Edits to a nanobody against a bacterial SnoaL-like domain-containing protein

The target, a bacterial SnoaL-like domain-containing protein: MPINLPRPIAAYFAADRADGEAVARCFTEDAVVQDEGRTHGGRPAIAAWKADASARYAYTSEPVAMDESDGRTVVTCHLAGDFPGSPVDLRFFFRLQGDKIASLEIIP

The starting nanobody binder, numbered sequentially along the chain: EVQLVESGGGLVQPGRSLTLSCAASGFTVSLALMGWYRQAPGKQRELVAAIFLDRTEYADSVKGRFTISRDNAKNSIYLQMNSLRPEDTALYYCAALLLSTMREYWGQGTQVTVSS

Structure prediction before any mutation:
């Protein structure tokens, strides 16, 4: 069941199905992504981060909850598929700036 | 750069114990799905044990004998192998699955040989 996401966040998930350059355009020029203890700063690094994604596993990623916390929009995504440890939830902590994402942190 | 380095393998007699270590760099082990896999000659690689957050999973053949653990301060995982049997002989690999990209990373492996 789809949830009603803010436009910049909906654009992020839509771009994530396309390619890393599309993902990077969802962010402000100097935005930062923090994921698995790694930091990707600026659009080129964010594009490279998403270009590094593996096609080895078949899985779905579905936003299932949204909340607001301390100036950030927190989206919980349910991932299910043929990867080891499926299913899992990942929490996406978005900070928005206008129609773009200024920061994103991903935590299980 | 993501790296996984296994250590602690060796030649041991049946019934003895051995502890494997896997030191990770380039990511945080507590945020990844971590696992130990093994491959005996002529066989397919198989999952031995996995740890993610507060969940652990074991192959049936090792339940009650092997224990996976994680030390976040050292960014490492371990495999305690008790009551070793000849059929545990294999090359043991540490592996990480980074869930936001589904990228797998593998160590080079450490050999465990259980023989008289």

All structures and changes in binding described here were predicted by computer, and none was measured at the bench.

1. The first design combined p.Leu33Ile, p.Leu99Arg and p.Glu104Met in the binder, and was predicted to destabilize the complex severely. Originally, Leu33 had rested on target Pro84 and Gly85, Leu99 on target Phe83, Val88 and Leu90, and Glu104 had formed a salt bridge with target Arg56. The variant could not be placed reliably. Putting arginine into a hydrophobic patch was a plausible cause, though the edits were not separated. The starting design remained the parent sequence.

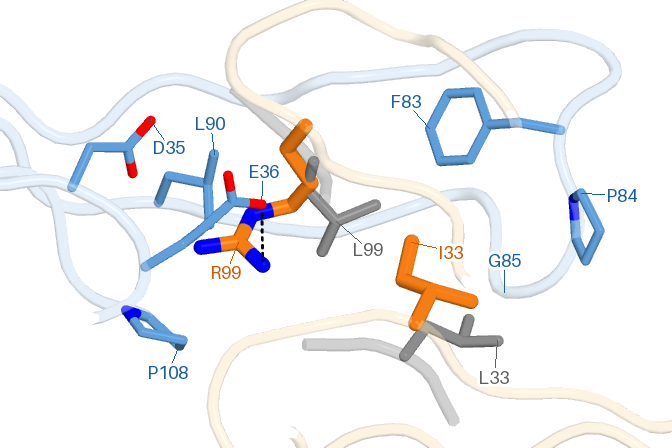
Binder edits p.Leu99Arg and p.Leu33Ile near target Phe83, Pro84, Gly85 and Leu90, with old side chains in gray, new ones in orange and target residues in blue. These views use one predicted model apiece and draw its polar contacts as dashes; the text counts only contacts that most of the models share.

2. With p.Phe27Lys, p.Thr101Tyr and p.Met102Thr, predicted binding was greatly reduced. In the parent sequence, Phe27 lay against target Arg38, Thr101 against target Trp49 and Ala53, and Met102 against target Tyr59 and Phe83. No dependable binding geometry emerged. Charge repulsion at 27, crowding at 101 and lost hydrophobic surface at 102 could each have contributed.

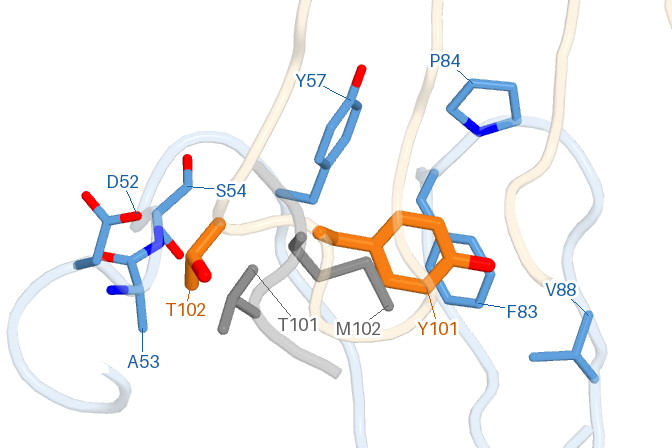
Binder edits p.Thr101Tyr and p.Met102Thr, overlaid on the pose of the parent sequence, near target Ala53, Ser54, Tyr57 and Phe83.

3. The design carrying p.Leu31Pro, p.Arg103Gly and p.Glu104Tyr was far less likely to bind, by the model. Binder Leu31 had touched target Glu36 and Pro108, while binder Arg103 and Glu104 had paired with target Asp52 and Arg56, respectively. The edits removed both charges, and proline and glycine may also have changed the loop shapes, but the modelled complex was too uncertain to show this.

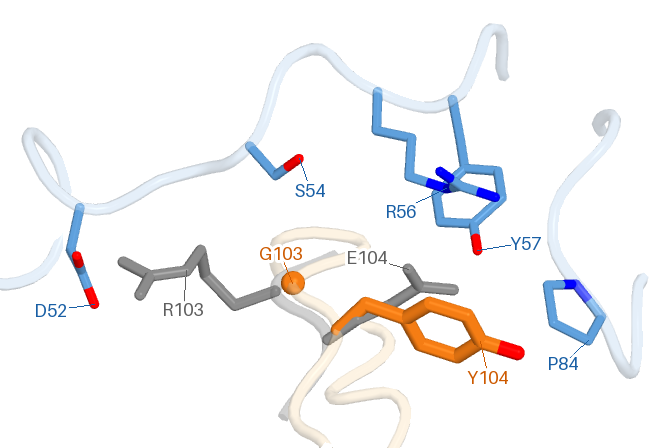
Binder edits p.Glu104Tyr and p.Arg103Gly, overlaid on the pose of the parent sequence, near target Asp52, Arg56 and Tyr57.

4. Together, p.Thr28Asn, p.Thr101Met and p.Met102Phe were expected to reduce affinity. The larger CDR3 side chains reached further, Met101 to target Lys50 and Phe102 to target Tyr57 and Leu79. However, binder residues 28 and 100 lost their backbone hydrogen bonds to target Glu36, and binder Phe27 left target Arg38. Those losses may have outweighed the added packing.

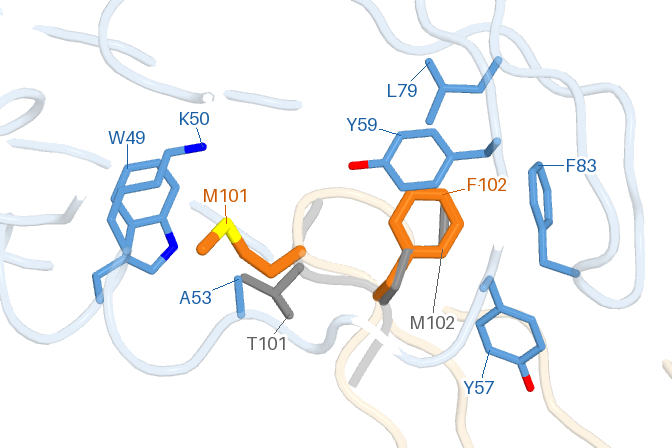
Binder edits p.Met102Phe and p.Thr101Met among target Trp49, Lys50, Tyr57, Tyr59, Leu79 and Phe83.

5. The CDR2 edit p.Phe52Ile was predicted to stabilize the complex. The phenyl ring had covered target Val88 and Pro108, whereas isoleucine only grazed Val88. Elsewhere, binder Arg55 gained a hydrogen bond to the backbone of target Pro87, and binder Ser100 lost one to target Glu36. A smaller but still hydrophobic side chain perhaps let CDR2 settle more comfortably. This design became the parent sequence.

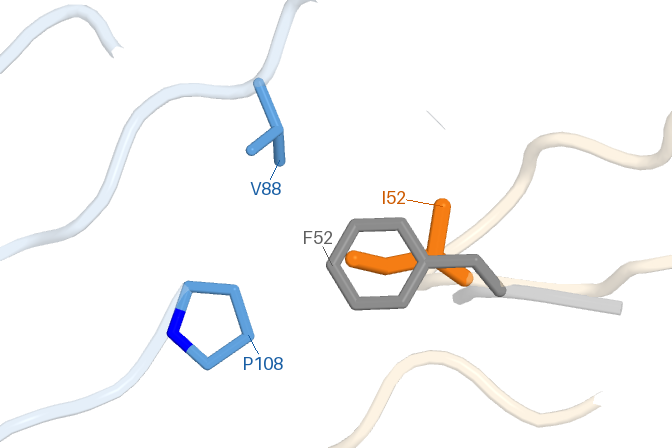
Binder edit p.Phe52Ile beside target Val88 and Pro108.

6. In CDR1, p.Ala32Asn was expected to hurt binding. Alanine had made only marginal contact with target Glu36, and asparagine hydrogen-bonded to it. Other contacts formed too, but binder Val2 and Phe27 came away from target Arg38, and binder Leu31 from target Glu36. Making room for the amide apparently cost more in neighboring packing than the new bonds returned.

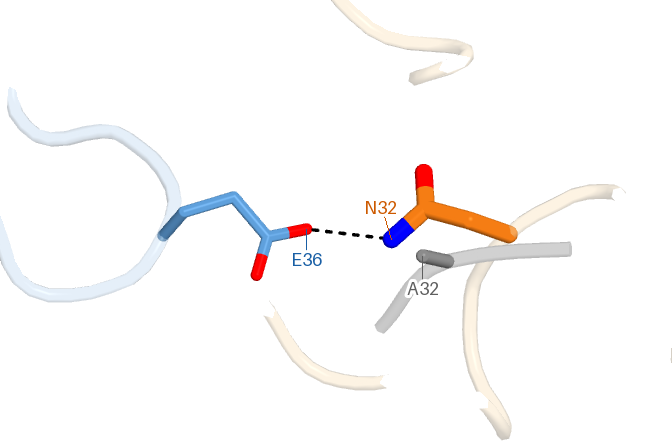
Binder edit p.Ala32Asn beside target Glu36.

7. Predicted binding fell sharply with p.Arg55His, p.Glu57Asn and p.Leu98Lys. Binder Arg55 had hydrogen-bonded to the backbone of target Gly85 and Pro87, but neither His55 nor Asn57 held a lasting contact. Lys98, replacing a leucine that lay on target Glu36 and Arg38, formed a salt bridge with target Asp35 yet sat near the positive charge of Arg38. The lost bonds, the repulsion or both could have been responsible.

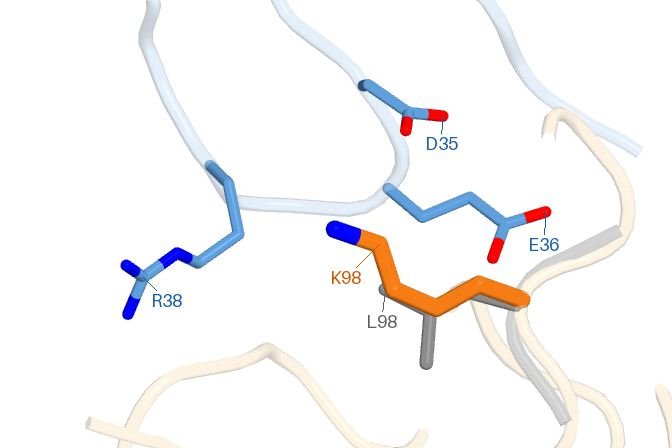
Binder edit p.Leu98Lys near target Asp35, Glu36 and Arg38.

8. The CDR3 edit p.Arg103Lys left predicted binding essentially unchanged. Lysine kept the salt bridge to target Asp52, although it no longer packed against that residue as arginine had. Either positive side chain seemed adequate opposite this carboxylate, and the parent sequence kept Arg103.

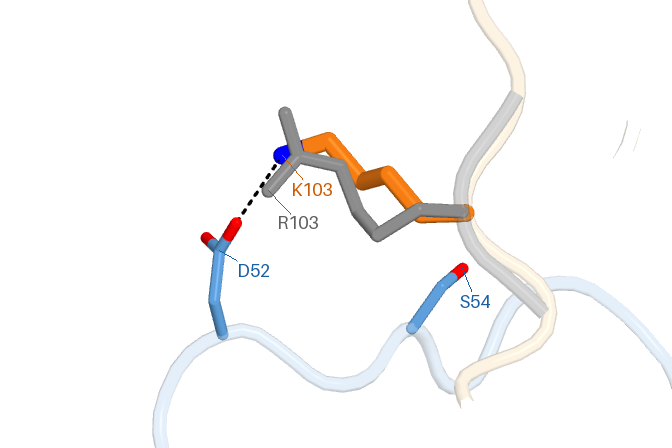
Binder edit p.Arg103Lys near target Asp52 and Ser54.

9. A design with p.Leu98Ser, p.Arg103Lys and p.Glu104Phe was about as likely to bind as the parent sequence, by the model. Ser98 hydrogen-bonded to target Glu36, and Lys103 still paired with target Asp52. Phe104 stayed against target Tyr57 but gave up glutamate's hydrogen bond to it and the salt bridge to target Arg56. That bridge thus appeared dispensable here, possibly because other contacts compensated. None of the edits was adopted from this design.

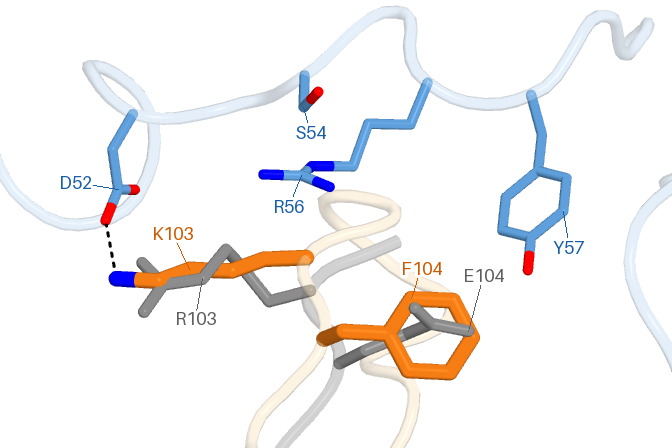
Binder edits p.Glu104Phe and p.Arg103Lys near target Asp52, Arg56 and Tyr57.

10. On its own, p.Leu31Ile was predicted to destabilize the complex. This CDR1 leucine had touched target Glu36, Ile107 and Pro108, and isoleucine lost the contact with Ile107. Since the two side chains are isomers, the difference probably lay in shape, with leucine's more distant branch point better suited to reaching the target's C-terminal end.

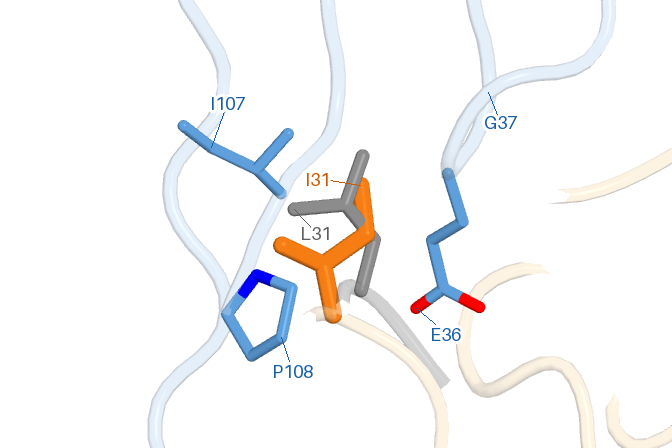
Binder edit p.Leu31Ile near target Glu36, Ile107 and Pro108.

11. The edit p.Tyr105Asn was expected neither to help nor to hurt. At this position near the end of CDR3, neither tyrosine nor asparagine engaged the target consistently, which probably explained the tolerance. Tyrosine stayed in the parent sequence.

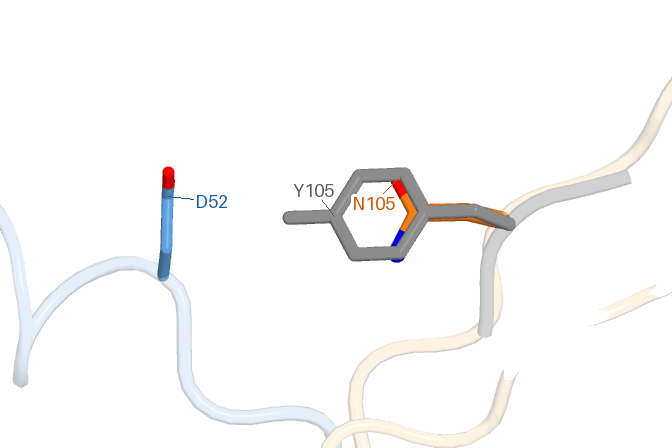
Binder edit p.Tyr105Asn with target Asp52.

12. Tried alone, p.Met102Phe reduced predicted binding. Methionine had nestled among target Tyr57, Tyr59 and Phe83. Phenylalanine kept those partners and added target Leu79, so the contacts did not explain the loss. A flexible thioether may simply have fitted this aromatic pocket better than a rigid ring.

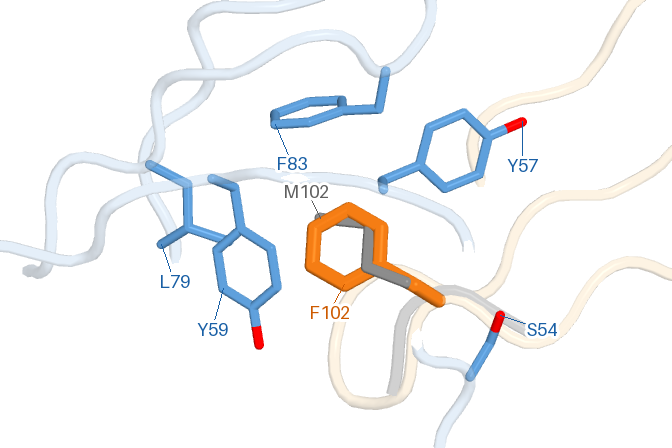
Binder edit p.Met102Phe among target Tyr57, Tyr59, Leu79 and Phe83.

13. In CDR3, p.Ser100Lys was expected to enhance affinity. Serine had hydrogen-bonded to target Asp35. Lysine stretched along target Asp35, Trp49, Phe92 and Ile106 and formed a salt bridge with target Asp16. Its aliphatic stem and charged tip seemed to suit a largely hydrophobic recess with an acid within reach, despite the like charge of nearby target Lys50. Lys100 joined Ile52 in the parent sequence.

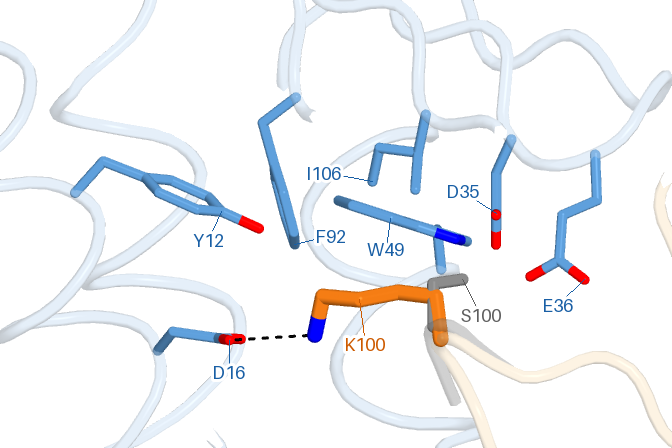
Binder edit p.Ser100Lys among target Asp16, Asp35, Trp49, Phe92 and Ile106.

14. On the new parent sequence, p.Ala32Asn was predicted to destabilize the complex strongly. Asparagine again turned alanine's faint contact with target Glu36 into a hydrogen bond, and this time the binder shifted on the target. Despite some new contacts, binder Val2 and Phe27 lost target Arg38, and binder Leu31 lost target Ile107. As in design 6, position 32 seemed to have little room to spare.

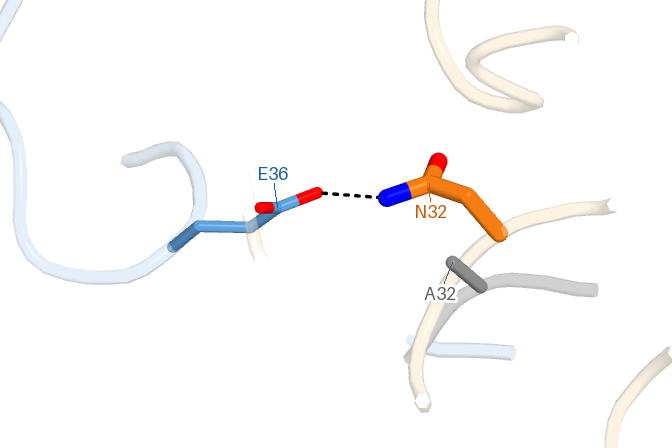
Binder edit p.Ala32Asn next to target Glu36.

15. The charge reversal p.Glu104Lys made the nanobody much less likely to bind, by the model. Glutamate had paired with target Arg56 and hydrogen-bonded to target Tyr57, whereas the lysine variant found no convincing placement. Because uncharged phenylalanine had been tolerated in design 9, albeit with other edits, repulsion from target Arg56 was a likelier explanation than loss of the salt bridge alone.

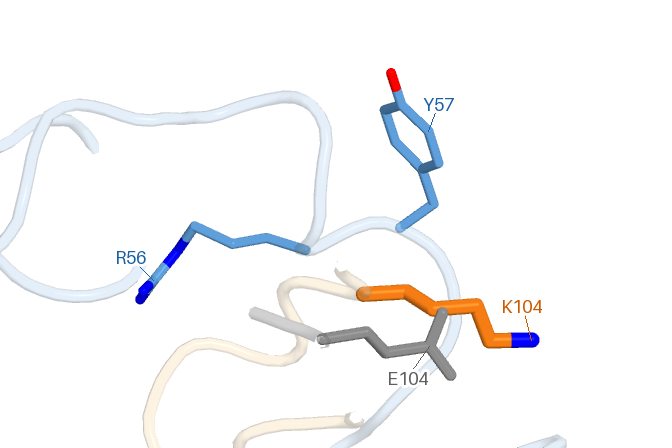
Binder edit p.Glu104Lys beside target Arg56 and Tyr57.

16. Predicted binding was about the same after p.Arg55Lys in CDR2. Arginine had hydrogen-bonded to the target backbone at Gly85 and Pro87, and lysine held only the latter. Binder Ile52 gained a contact with target Pro108, perhaps making up the difference. Arg55 was retained.

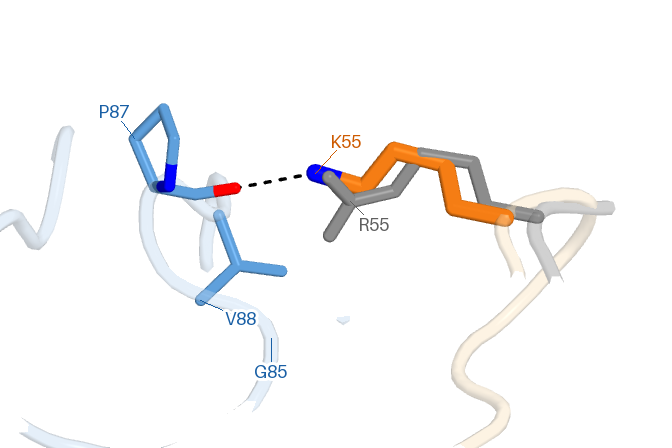
Binder edit p.Arg55Lys near target Gly85, Pro87 and Val88.

17. The charge reversal p.Glu57Arg was expected to leave affinity much as it was. This CDR2 glutamate had only brushed target Gly85, and arginine found no regular partner. With no charged target residue in contact, the sign of the charge seemed to matter little, and the parent sequence kept Glu57.

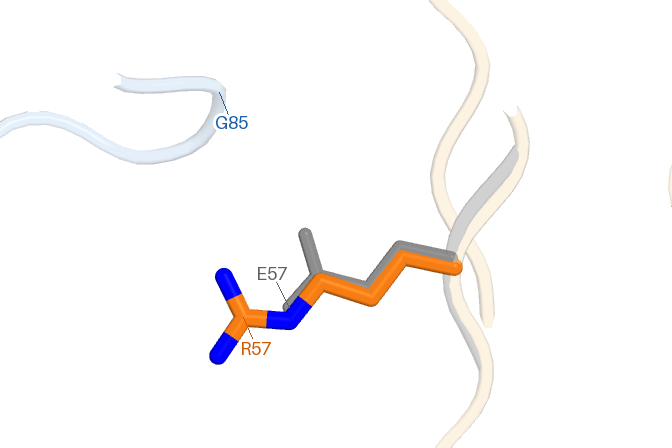
Binder edit p.Glu57Arg with target Gly85.

18. Combining p.Leu33Val, p.Leu98Ser and the reversion p.Lys100Ser improved predicted binding. Val33 kept target Pro84 but released Gly85, and Ser98 exchanged packing against target Arg38 for a hydrogen bond to target Glu36. Ser100 gave up the salt bridge to target Asp16 and again bonded to target Asp35. Meanwhile, binder Thr28 regained its backbone bond to target Glu36, and binder Ile52 and Glu57 engaged target Gly85. Smaller side chains may have let the loops seat more closely, although no single edit could be credited. This design became the parent sequence.

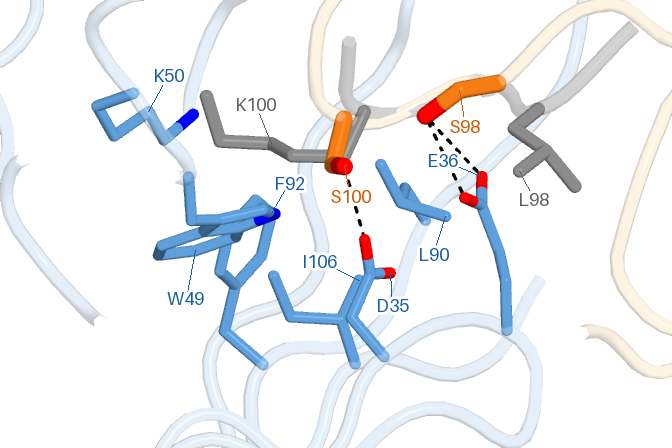
Binder edits p.Lys100Ser and p.Leu98Ser near target Asp35, Glu36, Trp49 and Lys50.

19. The CDR2 edit p.Ile52Asp was expected to reduce affinity substantially. Isoleucine had rested on target Gly85, which aspartate scarcely reached. Binder Val33 picked up that contact, but binder Glu57 lost its hydrogen bond there and binder Leu99 lost target Pro108. A carboxylate was probably costly to desolvate against this largely nonpolar loop, and the edit was not kept.

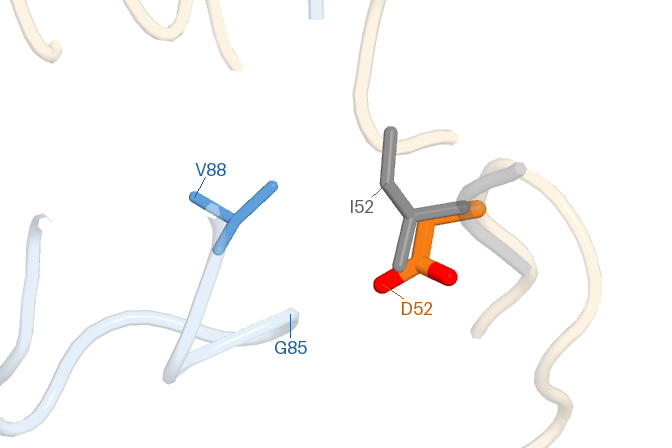
Binder edit p.Ile52Asp near target Gly85 and Val88.

The best design overall was design 18, which differed from the start by p.Leu33Val, p.Phe52Ile and p.Leu98Ser. Its interface was modelled with confidence, and its predicted binding was greatly improved over the start.

Its sequence: EVQLVESGGGLVQPGRSLTLSCAASGFTVSLAVMGWYRQAPGKQRELVAAIILDRTEYADSVKGRFTISRDNAKNSIYLQMNSLRPEDTALYYCAALSLSTMREYWGQGTQVTVSS

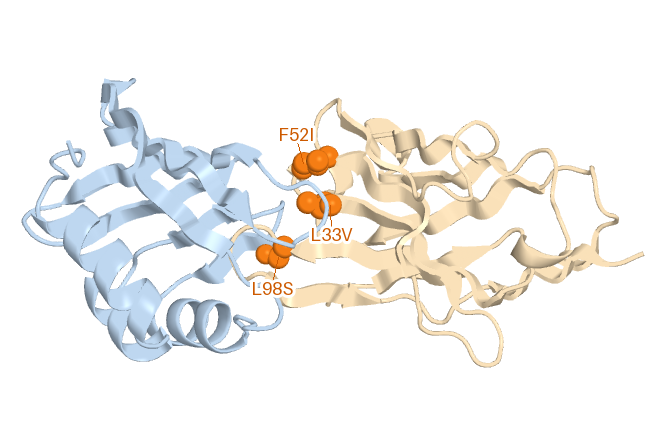
The whole final complex, with the target in pale blue, the binder in pale orange and the side chains that differ from the start as orange spheres.

The predictions favored an interface carried mainly by CDR3. Its hydrophobic center set binder Leu97, Leu99 and Met102 around target Phe83, with methionine preferred to phenylalanine at 102. Beside it, either arginine or lysine at binder 103 suited target Asp52, and glutamate at binder 104 suited target Arg56 and Tyr57, though phenylalanine was tolerated there in one combination. Serines at binder 98 and 100 supplied hydrogen bonds to target Glu36 and Asp35. Lysine at 100 was favored as a single edit, but was never tried with Val33 and Ser98.

On the flanks, the predictions favored leucine at binder 31 against the target's C-terminal end, a small alanine at 32, and a medium-sized hydrophobic residue at 52. The best design also placed Val33 on target Pro84, and arginine or lysine at binder 55 could donate hydrogen bonds to the backbone of that same target loop. The clearest things to avoid in the binder were a positive charge at 104, a negative charge at 52, and side chains such as Asn32 or Phe102, which added contacts yet lowered predicted binding.